Designing a minibinder against GTPase Era

A phenylalanine in a loop near the N terminus of the bacterial GTPase Era offers a binder a broad, nonpolar ring. The same site includes a loop rich in prolines and aromatic residues, and a cluster of acidic side chains.

The target sequence is: MLNQPDAAGDQQAAPGFLPGHRSGFVALFGPPNSGKSTLLNALVGAKVAITSPVPQTTRSPLRGILTLPGAQVVFVDTPGLHRPRHKLGEHMVRGARRVLEEVDLALLVLDGSRSPGEEAEAAAEAAGRVRVPLLVALNKRDLATAESLEVWQRWLDERLRPEEVLVTSALRREGLDRLVEALVSRLPEGPPYFSPEDLTDQPLQALVREIIREKAMELTREEVPHAIAVELEEFRKAERGDVTYIRATLHVERPSQKKILVGSGGRVIREIGRRARPEVEAWVGGPVYLDLWVKVSEDWRRKEGFLRRLYPQG

The starting minibinder, 64 residues long, is: MKWEAKWTGNRFEVTFWVKEDEIEKQLRKAKHLVDYLKREGLNLIKVIIERLDGDNWRLRFIFE

Co-folded model of the target and the binder:
Amino acid sequence: MLNQPDAAGDQQAAPGFLPGHRSGFVALFGPPNSGKSTLLNALVGAKVAITSPVPQTTRSPLRGILTLPGAQVVFVDTPGLHRPRHKLGEHMVRGARRVLEEVDLALLVLDGSRSPGEEAEAAAEAAGRVRVPLLVALNKRDLATAESLEVWQRWLDERLRPEEVLVTSALRREGLDRLVEALVSRLPEGPPYFSPEDLTDQPLQALVREIIREKAMELTREEVPHAIAVELEEFRKAERGDVTYIRATLHVERPSQKKILVGSGGRVIREIGRRARPEVEAWVGGPVYLDLWVKVSEDWRRKEGFLRRLYPQG
Amino acid sequence: MKWEAKWTGNRFEVTFWVKEDEIEKQLRKAKHLVDYLKREGLNLIKVIIERLDGDNWRLRFIFE
Repeated sequence: MLNQPDAAGDQQAAPGFLPGHRSGFVALFGPPNSGKSTLLNALVGAKVAITSPVPQTTRSPLRGILTLPGAQVVFVDTPGLHRPRHKLGEHMVRGARRVLEEVDLALLVLDGSRSPGEEAEAAAEAAGRVRVPLLVALNKRDLATAESLEVWQRWLDERLRPEEVLVTSALRREGLDRLVEALVSRLPEGPPYFSPEDLTDQPLQALVREIIREKAMELTREEVPHAIAVELEEFRKAERGDVTYIRATLHVERPSQKKILVGSGGRVIREIGRRARPEVEAWVGGPVYLDLWVKVSEDWRRKEGFLRRLYPQG
Repeated sequence: MKWEAKWTGNRFEVTFWVKEDEIEKQLRKAKHLVDYLKREGLNLIKVIIERLDGDNWRLRFIFE
């Protein structure tokens, strides 16, 4: 709850709503295996899940929120911006374009221990299309040489002319403070756009998806447990304030699988909800309204755009 | 960009001063703030968009 003045009119406001606070959106670019995910998790301070949460199709691809006493840095992942592969991929590109309309900075993460190659060219081209200031993190300093970093610096000067190049090791947590300072100093002044608790919601949402999937697997047989993917459509406090509303869609590949997961008169899907809710409530720390739906998404395991939405680590 | 947040009685007001070509971007950012404050029990009751002079504008979001 935000601080209000009481009758005396003297109460410390929440730090994020004081003059001088900086808030902004950073578009995150980088080839696979650049250490982008490890770097982001190290910056945000959240524990790393073994697998990244599956992004939702109707939400911004928010990757993480770093809240500091005087700043809020909102990282947005852009894996769909440079490679539309199918009609579903075009939908993800439209969603990512909306997020880019909010972006204040771009951060390109590169593997500093390797020579520039085709993947780096593709990532740099995508980052160059964003019309905001660009920073580069040459990651994996623990494996880089002075020579490889000089090659990268020349390569970057020729192609991108970033405002700053920072050398980091996400594994060793080296260079992170300087990276944060470089990001924050370039963000516009503004209030926090997200709750400080939102930085903890990404691991919680992944856990909620897994709880729901686990209960669905317990109540199904044969091939159906292996065909279930869970997507969170909504995760928010209800209008009355103390109940968390969660809407989740359970995707299956075929109509026959949907019939099994729903059950006669909705019996199975309701039982999934009944079993999941107490565990979800324990993790959320309060009452939950769990709204479950089932959708047939034919051959979703073979559709690359859909797979990237569900399993962005490709 | 300049901004301000304050309580006036039971109303919380957040104000942004922006250039004309920044209005659309700031409104999109502000949607996140509106959603955040709603979860904190503050409902948006009024948005006031005012041209001040030239291309300078004031955006006021009033919550209760």

That phenylalanine, target Phe17, meets Trp3, Ala5 and Phe12 from the binder's first two strands, and Leu33 and Tyr36 from its first helix. All structures here are modeled, so every effect on binding is a prediction rather than a measurement. Mutations are always in the binder, and each variant is compared with the reference, the best design so far.

Is predicted binding better after Glu22 to Met, Arg28 to Tyr and Lys38 to Glu, or not? Better, by a large margin. All three lie in the first helix, but only position 28 steadily touches the target. Arg28 forms a salt bridge with target Glu101, whereas the tyrosine rests against both Glu101 and target Arg98 and hydrogen bonds to the latter. A neutral, polar ring may suit this mixed-charge patch better than another positive charge, though no mutation can be credited alone. This variant becomes the reference.

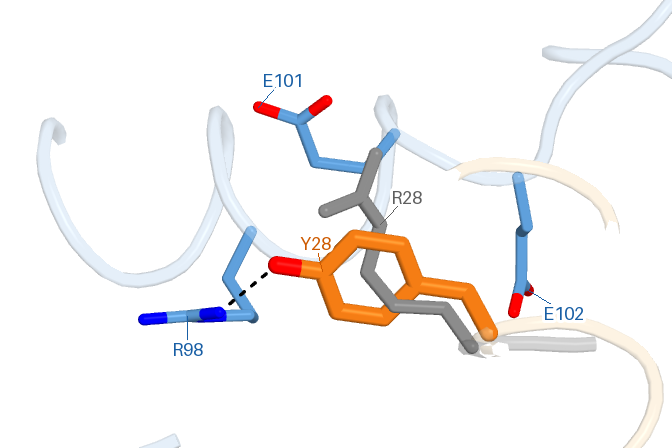
Arg28 to Tyr, with the old side chain in gray, the new one in orange, and target Arg98, Glu101 and Glu102 in blue. In every panel, a dashed line is a polar contact in that particular model; the text counts only contacts that most of the models share.

With Met1 to His, Trp7 to Ala and Phe16 to Val, would you expect a stronger or weaker binder? Far weaker, in the prediction. On the first strand, Trp7 lies along target Asn3, Gln4, Pro5 and Gln11 and hydrogen bonds to the Asn3 backbone, while alanine only grazes target Asp6. On the second strand, valine loses Phe16's contact with target Pro191. Position 1 is peripheral either way, and binder Leu37 also loses target Leu2. Removing two large rings probably costs too much buried surface. The reference stays.

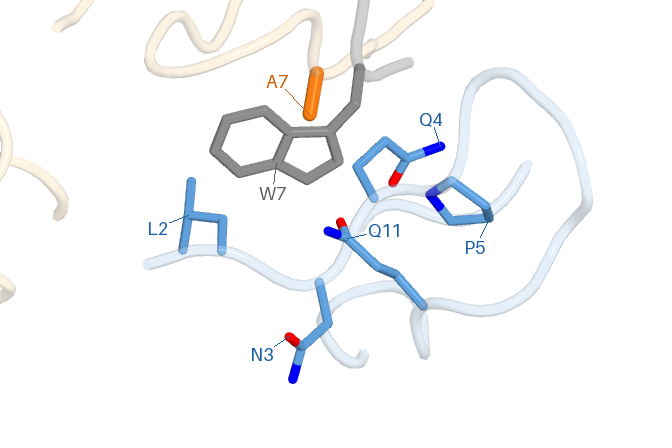
Trp7 to Ala, beside target Leu2, Asn3, Gln4, Pro5 and Gln11.

Is the variant with Phe16 to Met, Tyr28 to Leu and Lys29 to Glu predicted to improve on the reference? No, it is a long step backward and is dropped. It cannot be placed reliably on the target, so only the old contacts offer clues. Lys29, in the helix, lies against target Phe25 and Tyr193 and pairs with target Asp104, which a glutamate would plausibly repel. Losing the rings at positions 16 and 28 may also contribute.

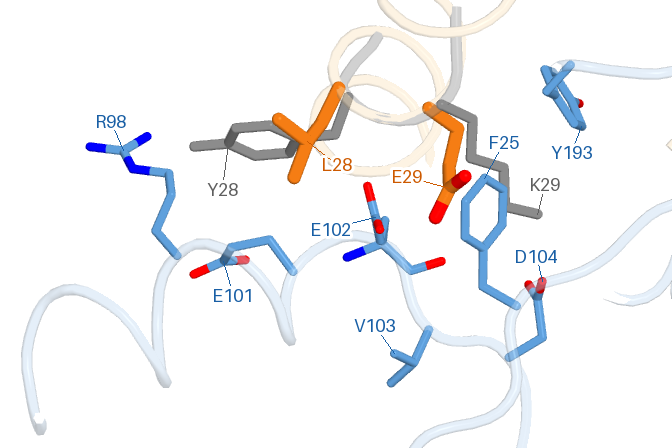
Lys29 to Glu and Tyr28 to Leu, laid onto the reference pose near target Phe25, Arg98, Glu101, Asp104 and Tyr193.

Does modeled binding survive Lys29 to Tyr, Tyr36 to Lys and Arg39 to Val intact? No, it weakens sharply, and no trustworthy bound arrangement emerges. In the reference, Tyr36 sits between target Phe17 and the stretch from Pro192 to Ser195, while Lys29 and Arg39 form salt bridges with target Asp104 and Asp198. The helix gives up both of those charges and puts a new one in a largely nonpolar niche. Any of these could be responsible, and none is kept.

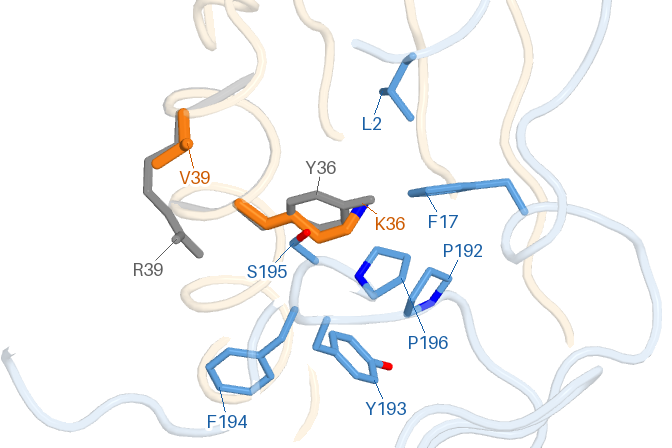
Tyr36 to Lys and Arg39 to Val, laid onto the reference pose near target Phe17 and Pro192 through Pro196.

Does His32 to Phe strengthen the binder's predicted hold? No, the hold gets weaker. From the middle of the helix, His32 touches target Phe25, Arg63, Tyr193 and Phe194 and hydrogen bonds to target Glu102. Phenylalanine keeps the aromatic neighbors and reaches target Asp201, but loses Arg63 and the hydrogen bond. This spot seems to reward a ring that also carries a polar nitrogen, and histidine stays.

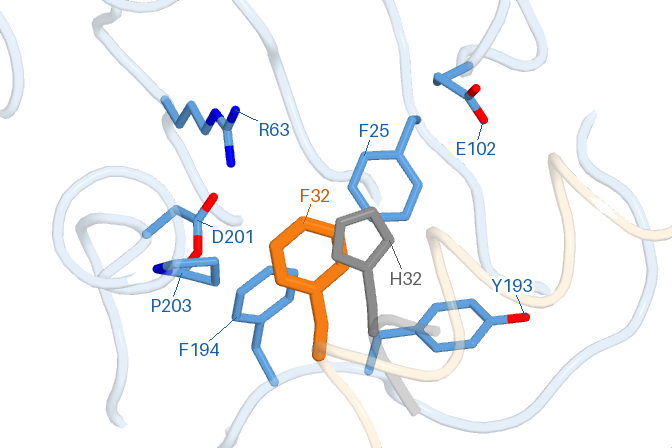
His32 to Phe, among target Phe25, Arg63, Glu102, Tyr193, Phe194 and Asp201.

Is computed binding better after Leu33 to Tyr? No, it is worse. Leu33 reaches from the helix to target Phe17, and tyrosine keeps that contact while adding target Pro191 and Tyr193. Touching more residues evidently does not guarantee a better fit. The ring may crowd the space or bury its hydroxyl without a partner, though the contacts alone do not settle it. Leucine is retained.

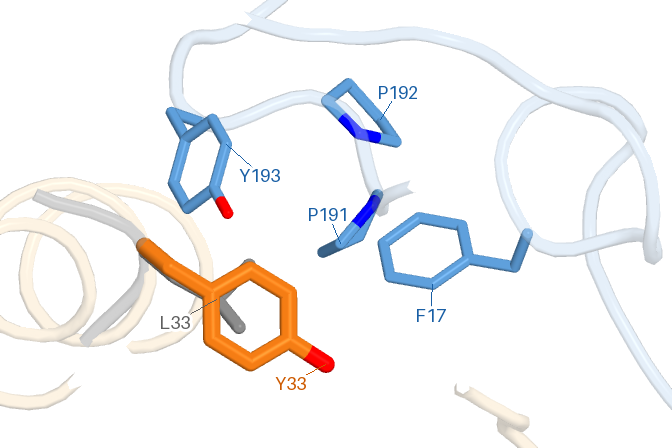
Leu33 to Tyr, with target Phe17, Pro191, Pro192 and Tyr193.

If Ala5 to Arg, Lys25 to Arg and Tyr36 to Ala are made together, would you call the result stronger or weaker? Much weaker is the prediction, with no dependable placement on the target. Ala5 faces target Phe17, where a long, charged arginine probably fits poorly. Lys25, in the helix, touches target Glu102 and hydrogen bonds to the backbone of target Val103, and arginine keeps its charge but changes its shape. Alanine at 36 removes a widely engaged ring. The effects cannot be separated, and the reference stands.

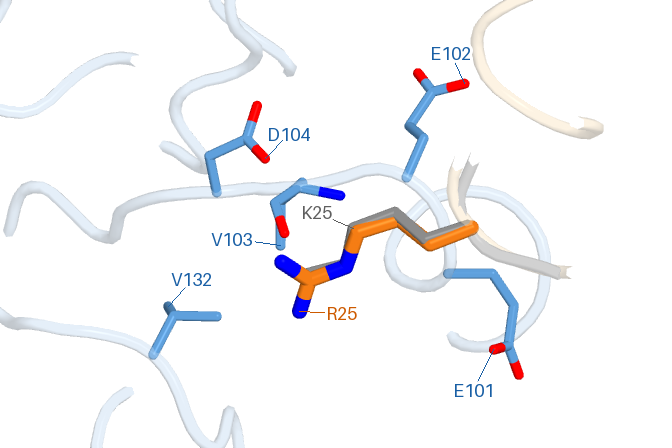
Lys25 to Arg, laid onto the reference pose near target Glu101 through Asp104 and Val132.

Is the Ala30 to Asp variant predicted to be an improvement? Yes, it is. Either side chain at this helix position only brushes target Tyr193, so direct contact does not explain the gain. Nearby, however, binder Tyr28 gains a hydrogen bond to target Glu101, and binder Lys29 comes against target Glu102. Aspartate may help indirectly by adjusting how its neighbors sit. It is carried forward in the new reference.

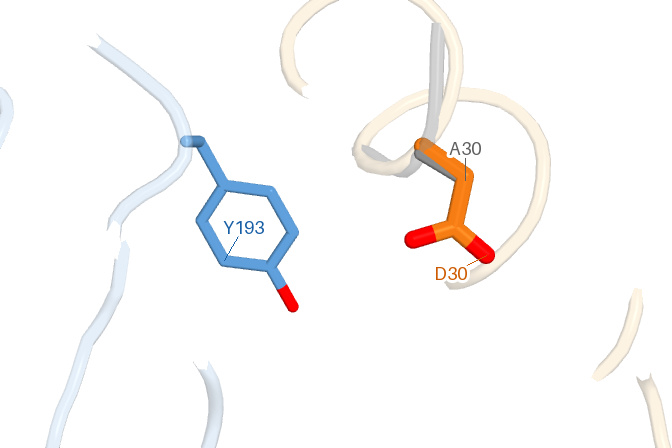
Ala30 to Asp, next to target Tyr193.

Does predicted binding come through Leu33 to Phe intact? No, it weakens greatly. Leucine now touches target Phe17 and Tyr193, and phenylalanine adds target Pro191, but the binder shifts. On its strands, Trp3, Trp7 and Phe12 lose target Leu18, Gln11 and Leu2, respectively. Since phenylalanine has no hydroxyl, ring bulk is the likelier problem shared with tyrosine here. The variant is set aside.

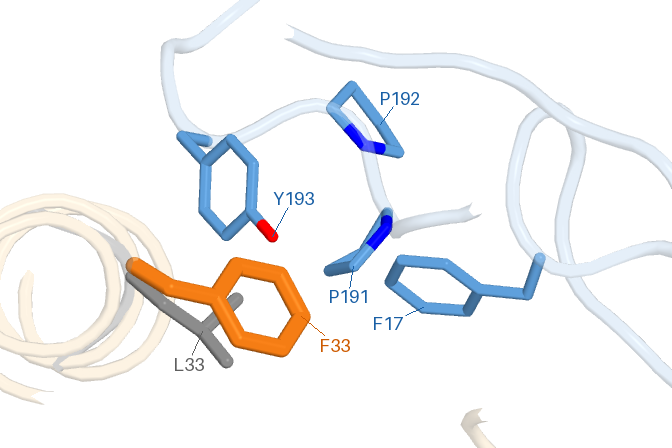
Leu33 to Phe, with the old binder laid onto the new pose beside target Phe17 and Pro191 through Tyr193.

Do Tyr28 to Leu, Tyr36 to Asp and Glu40 to Ala tighten the modeled grip? No, it becomes far weaker, and the binder's position is uncertain. Leucine cannot make Tyr28's hydrogen bond to target Glu101, and a short, charged aspartate is a poor substitute for Tyr36 against target Phe17 and the proline-rich loop. Glu40, late in the helix, only skims target Met1 and Ser195. Every variant lacking Tyr36 fares badly, which suggests it matters, although none changes it alone. The reference is unchanged.

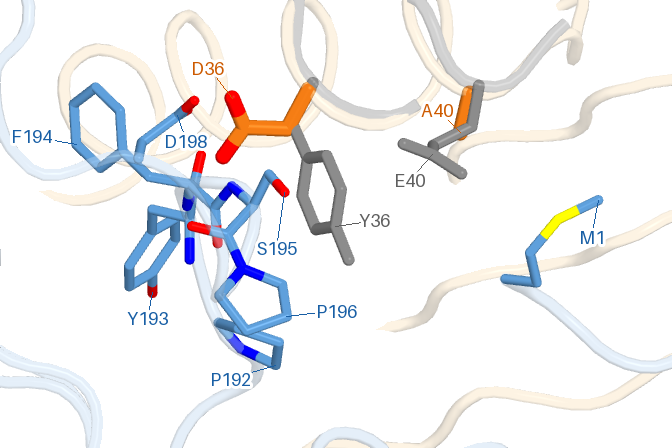
Tyr36 to Asp and Glu40 to Ala, laid onto the reference pose near target Met1, Pro192 through Pro196, and Asp198.

Is binding expected to be better after Leu33 to Asp, or not? It is expected to be far worse, and the model finds no convincing complex. Aspartate would replace leucine's nonpolar contact with target Phe17 and Tyr193 with a charge that is costly to remove from water. Together with the aromatic variants, this suggests that position 33 needs both moderate size and nonpolar character. Leucine stays again.

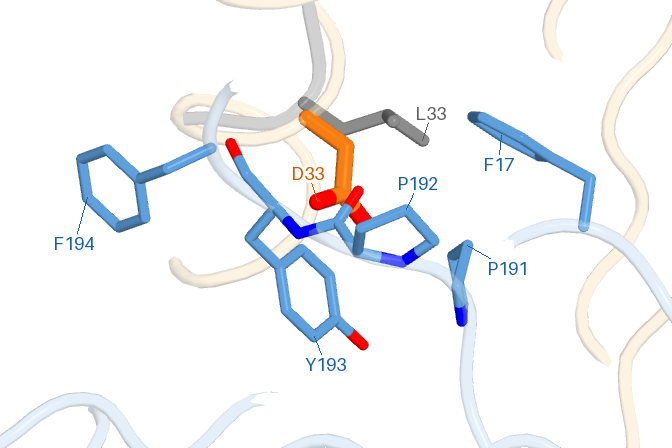
Leu33 to Asp, laid onto the reference pose beside target Phe17 and Pro191 through Phe194.

Would Met1 to Glu give a stronger or weaker binder? Neither, as predicted binding is comparable. Both residues at this terminal position make only glancing contact with target Glu189, which may explain the tolerance. Binder Lys25 and Tyr28 pick up contacts with target Val103 and Glu102 without evident benefit, and the mutation is not adopted.

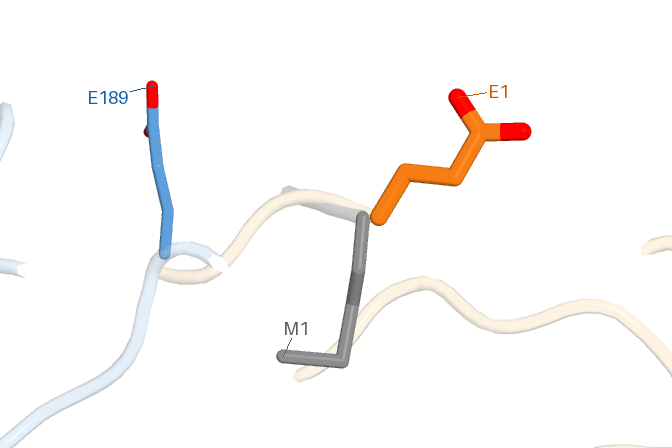
Met1 to Glu, near target Glu189.

Is Val14 to Ile a predicted advance on the reference? No, the two are roughly equal. On the second strand, valine hardly reaches target Pro191, while the slightly longer isoleucine rests on target Phe17. Binder Trp7 meanwhile loses target Gln11, so gain and loss may cancel. Valine remains.

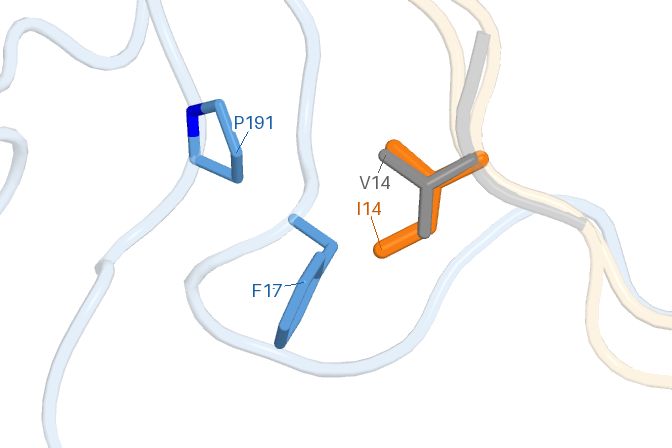
Val14 to Ile, with target Phe17 and Pro191.

Does computed binding survive Lys25 to Trp intact? No, it falls steeply. Tryptophan touches target Phe25, Glu102, Val103 and Asp104 and hydrogen bonds to Asp104, but gives up lysine's bond to the Val103 backbone. Binder Tyr28 also loses its hold on target Glu101, and binder Lys29 loses Glu102. The bulky ring probably disturbs its neighbors while removing a positive charge suited to this acidic patch. Lysine is kept.

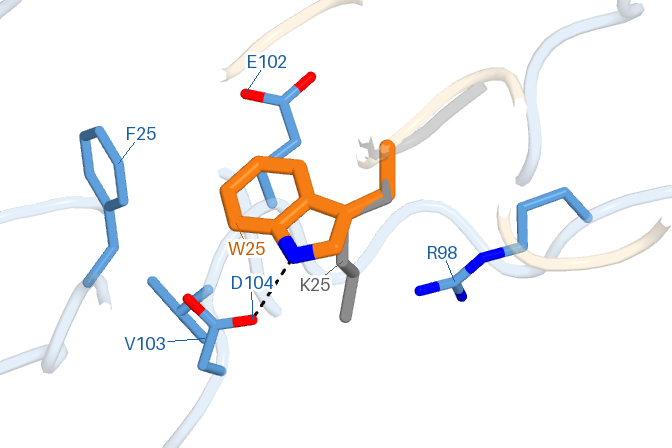
Lys25 to Trp, with the old binder laid onto the new pose near target Phe25, Arg98 and Glu102 through Asp104.

The best design overall carries Glu22 to Met, Arg28 to Tyr, Ala30 to Asp and Lys38 to Glu. It is predicted to bind far better than the start, with a confidently modeled interface.

Its sequence is: MKWEAKWTGNRFEVTFWVKEDMIEKQLYKDKHLVDYLEREGLNLIKVIIERLDGDNWRLRFIFE

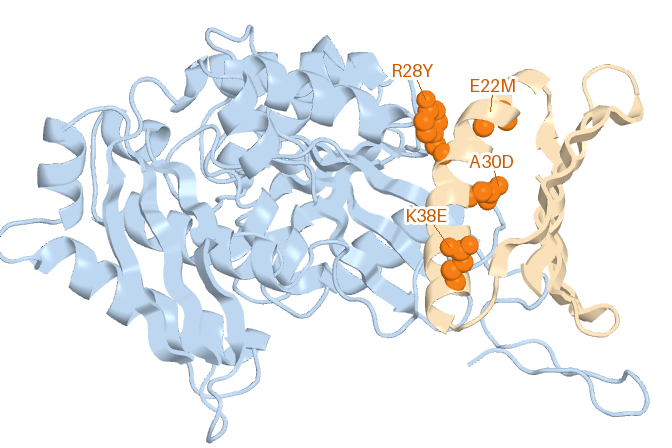
The final complex, with the target in pale blue, the binder in pale orange, and side chains that differ from the start as orange spheres.

The predictions favor a binder that covers target Phe17 and the neighboring loops with well-fitted nonpolar surface. On the binder, that means aromatic rings at 3, 7, 12, 16 and 36, although the evidence for these comes from contacts and combined mutations. Single mutations make a firmer case for leucine at 33, a hydrogen-bonding histidine at 32 and a slender, positive lysine at 25.

Toward the target's acidic residues, the favored design also presents Lys29, Arg39 and the polar ring of Tyr28, with Asp30 apparently helping indirectly. The predictions argue against an aromatic ring or a negative charge at 33, tryptophan at 25, and combinations that strip away interface rings or the charge at 29. They reward contacts that fit together over extra contacts gained at a neighbor's expense.